Designing an antibody Fv against a DUF7673 domain-containing protein

The starting design was an antibody Fv, made of a VH and a VL domain, set against a DUF7673 domain-containing protein.

Target sequence: MPEDQLKNTLDELFQYQTERPAIRKAGIDALVRLVPVALRDTGQSGVVARFLLGLYNGPAHPFDLTELRRLDVGLFDDFIAVLRLDNTPEQEVHTYLPNGDAIWQELRGNWA

Starting design: VH: EVKLHQSGAELVNPGASVKISCKAPGYGRGSKRYEWVKQRPGHGLEWIGEIKPKKGETNYNEKFKDKATFTADTSSNTAYMQLSSLTSDDSAVYYCAKRRLRYWGQGTTVTVSS VL: DIELTQSPSSMYASLGERVTITCKASQDRSSPINWFQQKPGKSPKTLIYHTFFQEDGVPSRFSGSGSGQDYSLIISSLEFEDMGIYYCLQHGIIPKTFGGGTKLELK

In silico complex, binder last:
């Protein structure tokens, strides 16, 4: 029985390591889709911008979860992909993009 | 796509002033900044500065600090740039822009006669 | 001020060619770069913003790359309507500054 529990734990760790590259790619791809939306001037732009700012600095930019109800399905799925990426953070969310500092500076200037 | 509409061409005497308008269609939710750019043949494009109308905050390129003055009217979604003490060097096409120069007006030609 | 040096200042290219226009910044600060196309008598049209993102309505053949001091606009397969003057802009450091332009003509 202890050997069965250890094997199950090792299998879960290997599954996590196997899934991580796909989670990273999907999350970065989602960030690339979300940034243009946040930098537009549409009804959903503000929701996406506040989400990205909240991931950057939650205490300074709290995100109202009921705003998720305003997203179309594609944007909602992109949010989920980014959350899967950031749930086990490898680096700060803005650093996944080459000019992320400048992008988040613009987001703060537009919405903070 | 946002379209910015600028006031028409100006023919003015040296030493005079001119005021150029820039009207945005509709009310932007995320970006309130207007920016101004000068274009002369042989001198390329030059950033003049920007204004955020809500708080009246301005940033001027030091080169234009004593030449240009920005104002805005939030109720009409219109920004203005006044150019003073005009000389022949001020003859140019002037553009307004928004969203860190992503959206551009059609341009306003200012010609300073001799 | 950040000085942007565009290369080449002018060029001729054939339909279907891959065209690369470069923009070199005077300082290694990885400033955000926009790229514009300007036709005679028209205002600039934004192609690329924040170095990599394609503006809405811009054909997929236009792309941007670069970091640090070296930035490029790439047209993967040149088309007749791509004639004009191309400018880069850095907007990370005040004053915002433009490159000198690249005139692209079809052969």
């Amino acid at each position: 029985m202890p050997e069965d529990q250890l094997k199950n734990t090792l299998d879960e760790l290997f599954q996590y390591q196997t899934e991580r590259p796909a989670i990273r790619k999907a999350g970065i791809d989602a960030l690339v889709r979300l940034v243009p939306v946040a930098l537009r001037d549409t009804g959903q732009s503000g929701v996406v911008a506040r989400f990205l700012l909240g991931l950057y600095n939650g205490p300074a930019h709290p995100f109202d979860l009921t705003e998720l109800r305003r997203l179309d399905v594609g944007l909602f799925d992109d949010f989920i992909a980014v959350l899967r990426l950031d749930n086990t953070p490898e680096q700060e969310v803005h650093t996944y993009l080459p000019n992320g500092d400048a992008i988040w500076q613009e987001l703060r200037g537009n919405w903070a | 796509e946002v379209k910015l509409h600028q006031s028409g061409a100006e023919l003015v005497n040296p030493g005079a002033s001119v005021k150029i308008s820039c009207k945005a269609p509709g009310y932007g939710r995320g970006s309130k900044r207007y920016e101004w750019v000068k274009q002369r043949p042989g001198h390329g494009l030059e950033w003049i500065g920007e204004i955020k109308p809500k708080k009246g905050e301005t940033n001027y390129n030091e080169k234009f600090k004593d030449k240009a003055t920005f104002t805005a009217d939030t109720s009409s979604n219109t920004a203005y740039m006044q150019l003073s003490s005009l000389t022949s060097d001020d003859s140019a096409v002037y553009y307004c822009a928004k969203r860190r120069l992503r959206y551009w007006g059609q341009g306003t030609t200012v010609t300073v006669s001799s | 001020d950040i000085e942007l040096t565009q290369s080449p200042s002018s060029m001729y290219a054939s339909l279907g060619e891959r065209v690369t226009i470069t923009c070199k910044a005077s300082q290694d600060r990885s400033s955000p770069i926009n790229w514009f196309q300007q036709k005679p008598g028209k205002s600039p049209k934004t192609l690329i913003y924040h170095t990599f993102f394609q503006e809405d309505g811009v054909p997929s053949r236009f792309s941007g790359s670069g970091s640090g001091q070296d930035y490029s606009l790439i047209i993967s397969s040149l088309e007749f309507e791509d004639m004009g003057i191309y400018y880069c802009l850095q907007h990370g450091i005040i004053p915002k500054t433009f490159g000198g332009g690249t005139k692209l003509e079809l052969k």

Numbering runs sequentially along each chain, not by an antibody scheme. Binder residues and swaps are marked VH or VL, and unmarked residues are the target's. All structures and binding outcomes here were computed, not measured.

The VH CDR-H1 backbone and CDR-H3 arginines held the target's Leu39 to Asp41 stretch, while VH Arg100 paired with Glu106. VL CDR-L2 lay across helical Val32, Val35, Pro36, Ala102 and Ile103 and reached the loop at Pro98 and Asn99. Each trial was compared with the working design, the best so far.

Trial 1. The first swaps were VH R29W + G30M + S31T + R102I. VH Arg29 and VH Gly30 had made backbone hydrogen bonds to Asp41, which VH Ser31 grazed, and VH Arg102 had bonded to the Leu39 backbone. Predicted binding was greatly reduced. No reliable pose emerged, so contacts could not explain the loss.

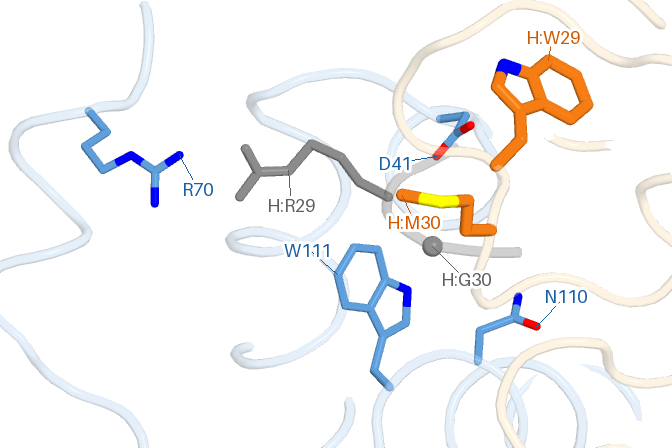
VH R29W + G30M overlaid on the earlier pose near Asp41, Arg70, Asn110 and Trp111, with old side chains gray, new ones orange and target residues blue. These views use one predicted model apiece and draw its polar contacts as dashes; the text counts only contacts that most of the models share.

Trial 2. VH R29K replaced an arginine that bonded to Asp41 through its backbone and lay near the like-charged Arg70. Predicted binding was essentially unchanged. The lysine only brushed Asn110 and Trp111, suggesting that arginine offered nothing special here.

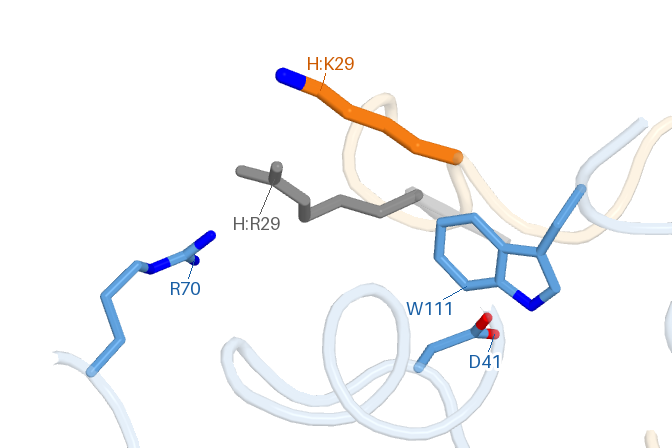
VH R29K with Asp41, Arg70 and Trp111.

Trial 3. Next came VH Y27V + G30S with VL F53I + D56R. VH Tyr27 had skimmed Asp41, and VH Gly30 had bonded to it. VL Phe53 had covered Val32, Val35 and Pro36, and VL Asp56 had formed a salt bridge with Arg40. Predicted binding was sharply reduced, with no dependable pose. Lost aromatic packing or repulsion from Arg40 may have contributed, but neither was isolated.

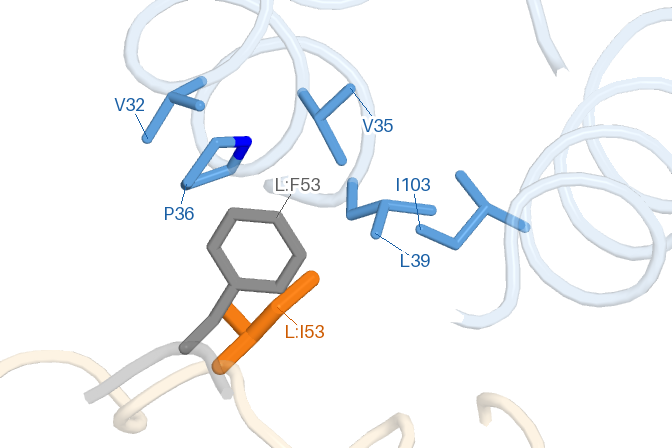
VL F53I with Val32, Val35, Pro36, Leu39 and Ile103.

Trial 4. VH R29E + R99Y changed the arginine near Arg70 and the one that salt-bridged Asp41 and bonded to the Leu39 and Arg40 backbone. The pair greatly reduced predicted binding. The complex could not be modelled confidently, leaving open whether added acid, added bulk or both were responsible.

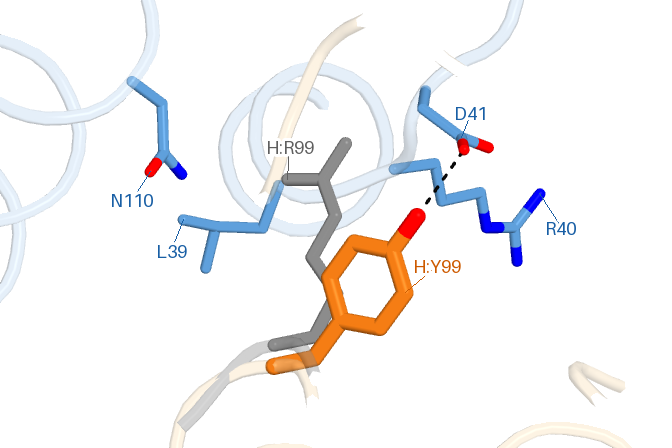
VH R99Y with Leu39, Arg40, Asp41 and Asn110.

Trial 5. VH R100N removed a CDR-H3 arginine that packed against Glu106 and formed a salt bridge with it. Predicted binding improved, and this became the working design. The asparagine hydrogen-bonded to Glu106, and VH Ser31 now rested on Asn110. A short, neutral donor probably satisfied the carboxylate with less crowding than a long, flexible arginine.

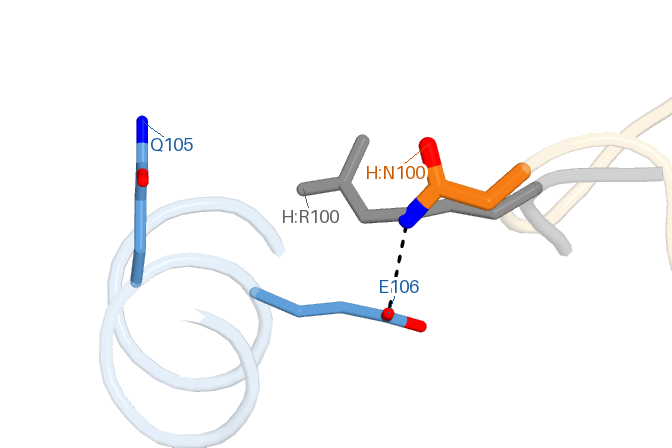
VH R100N with Gln105 and Glu106.

Trial 6. VL Y49F + F52V altered a framework tyrosine lying on Leu39 and a CDR-L2 phenylalanine lying on Pro98. Predicted binding was reduced. VL Phe49 packed against Pro36 and Leu39, the valine still met Pro98, and VL Phe53 reached Ile103. These contacts did not account for the decline.

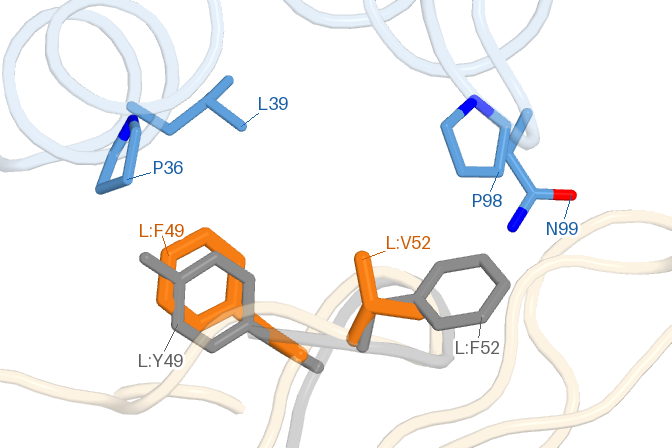
VL Y49F + F52V with Pro36, Leu39, Pro98 and Asn99.

Trial 7. VH R29I with VL F52W replaced an arginine that now leaned on Trp111 and the ring over Pro98. The result was reduced predicted binding. The isoleucine packed on Asp41 instead, and the tryptophan stayed on Pro98. The larger ring apparently found no new partner, though either swap could have caused the loss.

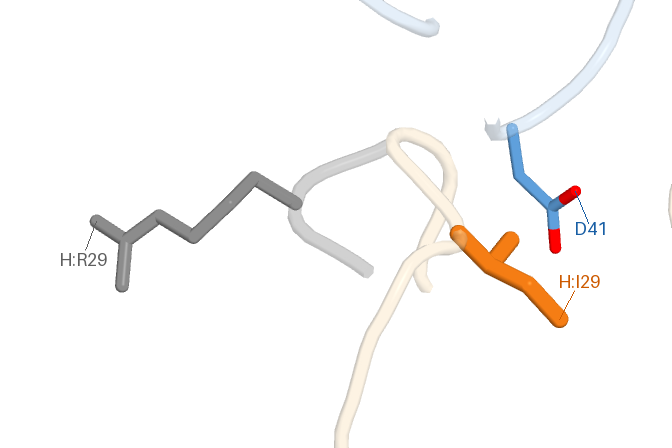
VH R29I beside Asp41, with the old binder overlaid on the new pose.

Trial 8. VH K52R with VL S30K changed residues in faint contact with Gly109 and Asn99, respectively. Predicted binding stayed about level, and neither swap was kept. The arginine bonded to the Gly109 backbone, while the lysine still only grazed Asn99. An extra hydrogen bond at an exposed edge may gain little, since water makes similar bonds.

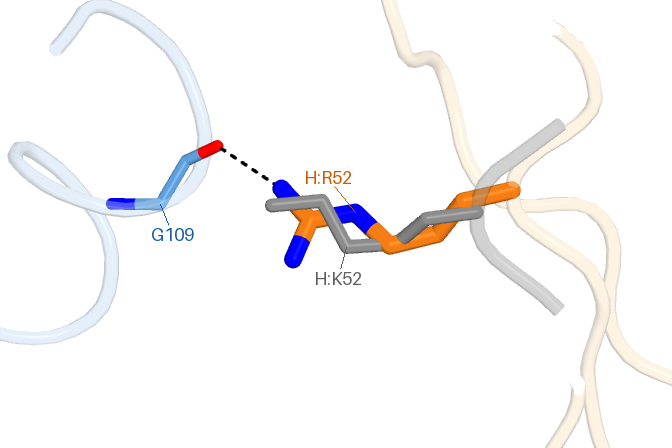
VH K52R with Gly109.

Trial 9. VH S31K with VL F52V replaced a serine that bonded to and packed on Asn110, and the phenylalanine on Pro98. Predicted binding was about unchanged, so the working design stood. The lysine found no lasting partner, but the valine kept Pro98, and VL Ser30 and VL Pro32 engaged Asn99, perhaps compensating. Valine's tolerance here cast suspicion on VL Y49F in trial 6, without proving it responsible.

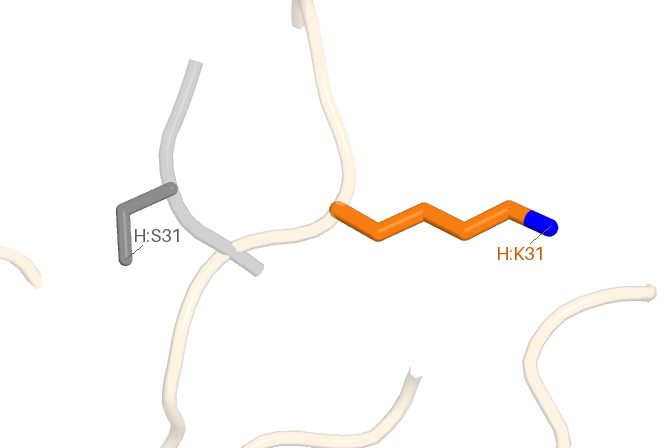
VH S31K, with the old binder overlaid on the new pose and no target residue near enough to draw.

Trial 10. VH R102I, on its own, changed the arginine bonded to the Leu39 backbone. Predicted binding was greatly reduced. Isoleucine, whose side chain cannot donate a hydrogen bond, scarcely reached Leu39. VH Arg99 lost its bond there too, and VL contacts with Ala102 and Asn99 disappeared. VH Arg33 gained bonds to Gly109 and Asn110, while VH Arg29 approached the like-charged Arg50. VH Arg102 therefore seemed to anchor the whole pose, and its removal may also explain trial 1.

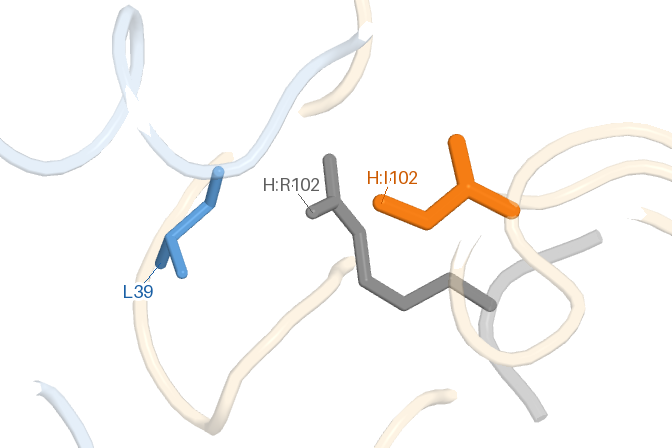
VH R102I with Leu39.

Trial 11. The swaps were VH S31N with VL S31Y + P32N + D56E. VH Ser31 had held Asn110, VL Ser31 had brushed Asn99, VL Pro32 had packed on Ala102, and VL Asp56 had paired with Arg40. Together they reduced predicted binding. VH Asn31 bonded to the Gly109 and Asn110 backbone, the tyrosine covered Pro98 and Asn99, and the glutamate kept the salt bridge. However, VL Asn32 hardly touched Ala102, and VL Thr51 lost its bond to Asn99. Loosening this patch may have outweighed the gains.

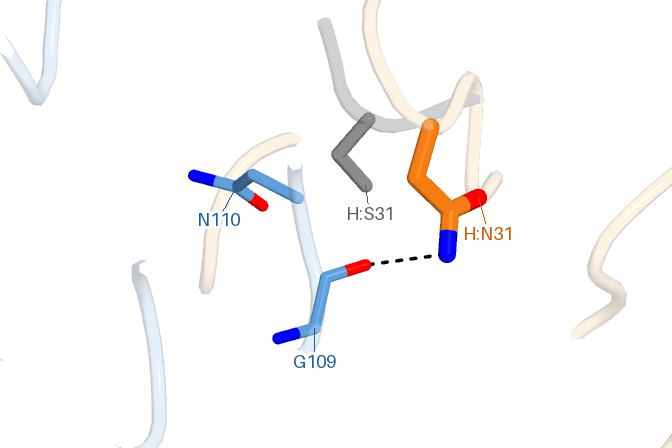
VH S31N with Gly109 and Asn110.

Trial 12. VH R99S removed the side chain that salt-bridged Asp41 and bonded to the Leu39 and Arg40 backbone. Predicted binding hardly moved, and the swap was not kept. The serine merely grazed Glu106, and VH Ser31 stopped packing on Asn110. The arginine's bonds may only have repaid the cost of ordering it and stripping away its water.

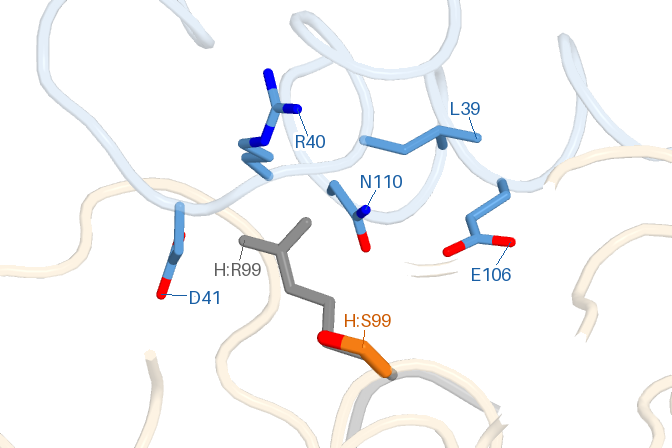
VH R99S with Leu39, Arg40, Asp41, Glu106 and Asn110.

Trial 13. This trial combined VH S31N + K32I with VL S31L + D56F. VH Ser31 had held Asn110, VH Lys32 had lacked a steady partner, VL Ser31 had skimmed Asn99, and VL Asp56 had paired with Arg40. Predicted binding was improved, and all four swaps entered the working design. VH Asn31 packed on Asn110 and bonded to the backbone of Gly109, Asn110 and Ala112, while VH Arg99 also met Asn110. The other new residues touched little or nothing, so the Arg40 salt bridge appeared dispensable. Asparagine plausibly suited the exposed backbone at this helix end, but it was not isolated and had also featured in trial 11.

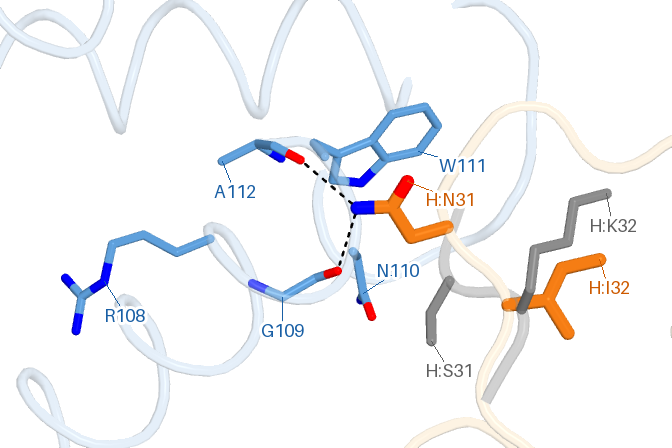
VH S31N + K32I with Arg108, Gly109, Asn110, Trp111 and Ala112.

Trial 14. VH N31I + R99A came with VL L31M + F52H. VH Asn31 had gripped the helix end, and VH Arg99 had contacted Leu39 to Asp41 and Asn110. VL Leu31 had brushed Asn99, and VL Phe52 had covered Pro98. Predicted binding was heavily reduced, and no trustworthy pose remained. Losing polar side chains at both VH sites together may have mattered, but the cause was unresolved.

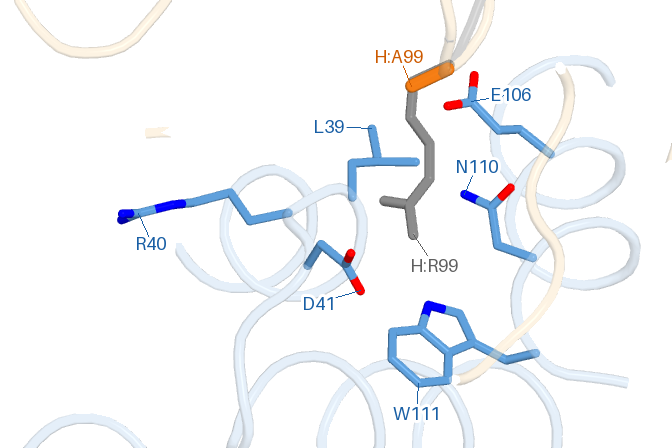
VH R99A overlaid on the earlier pose, with Leu39, Arg40, Asp41, Glu106, Asn110 and Trp111.

Trial 15. In VH R29P + R99Q, the first arginine had packed on Gly43 and Trp111 near Arg70, and the second had held Leu39 to Asp41 and Asn110. The pair improved predicted binding and joined the working design. The proline packed on Asp41, Thr42 and Trp111, and the glutamine kept a bond to the Leu39 backbone. VH Gly28 and VH Gly30 gained backbone bonds to Asp41, and VH Ile32 settled against it, although VH Asn31 let go of Gly109 and Ala112. Proline may have shaped CDR-H1 around Asp41 as the salt bridge departed, but the credit belonged to the pair.

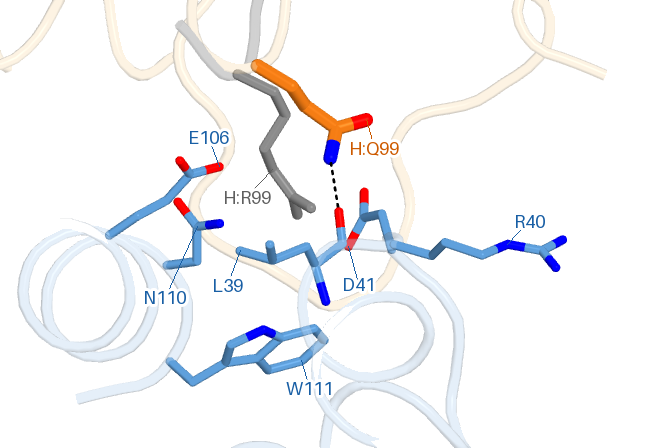
VH R99Q with Leu39, Arg40, Asp41, Glu106, Asn110 and Trp111.

Trial 16. VH N31G + Q99D was combined with VL Y49F + F53D. VH Asn31 had held Asn110, and VH Gln99 the Leu39 backbone. VL Tyr49 had lightly touched Pro36 and Leu39, and VL Phe53 had covered Val35, Pro36 and Ile103. Predicted binding was greatly reduced, without a credible pose. Placing carboxylates near Asp41 and on a hydrophobic patch was probably costly, though no swap was isolated.

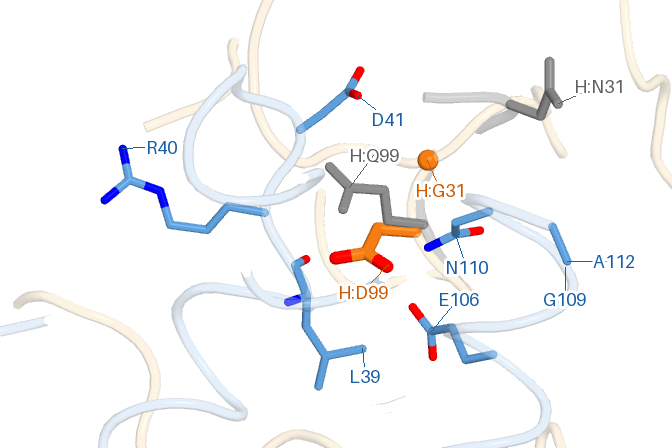
VH Q99D + N31G overlaid on the earlier pose, with Leu39, Arg40, Asp41, Glu106, Gly109, Asn110 and Ala112.

The best design came from trial 15 and carried VH R29P + S31N + K32I + R99Q + R100N with VL S31L + D56F. Its interface was modelled with confidence, and its predicted binding was greatly improved over the start.

Final design: VH: EVKLHQSGAELVNPGASVKISCKAPGYGPGNIRYEWVKQRPGHGLEWIGEIKPKKGETNYNEKFKDKATFTADTSSNTAYMQLSSLTSDDSAVYYCAKQNLRYWGQGTTVTVSS VL: DIELTQSPSSMYASLGERVTITCKASQDRSLPINWFQQKPGKSPKTLIYHTFFQEFGVPSRFSGSGSGQDYSLIISSLEFEDMGIYYCLQHGIIPKTFGGGTKLELK

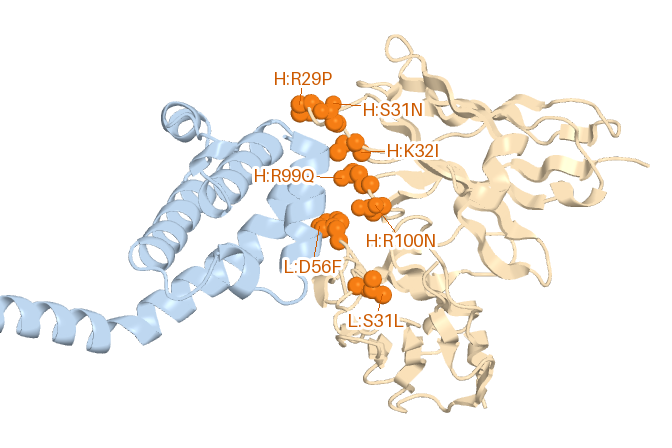
The whole final complex, with the target pale blue, the binder pale orange and side chains that differ from the start as orange spheres.

For this target, the predictions favored hydrogen bonds and close fit over additional salt bridges. The Leu39 backbone wanted donors, above all VH Arg102, joined by VH Gln99. Glu106 preferred neutral VH Asn100 to arginine and also bonded to VL His50. Asp41 was cradled by the backbone of VH Gly28 and VH Gly30, with VH Pro29 and VH Ile32 packed alongside, while VH Asn31 held Asn110. The hydrophobic surface took rings: VL Phe53 on Val35, Pro36 and Ile103, VL Pro32 on Ala102, and VL Phe52 on Pro98, where valine could also serve.

The clearest thing to avoid was trading VH Arg102 for a hydrophobic residue such as isoleucine. On weaker evidence from combined swaps, the predictions also disfavored acids near Asp41 and replacing VH Gly30, VL Pro32, VL Tyr49 or VL Phe53.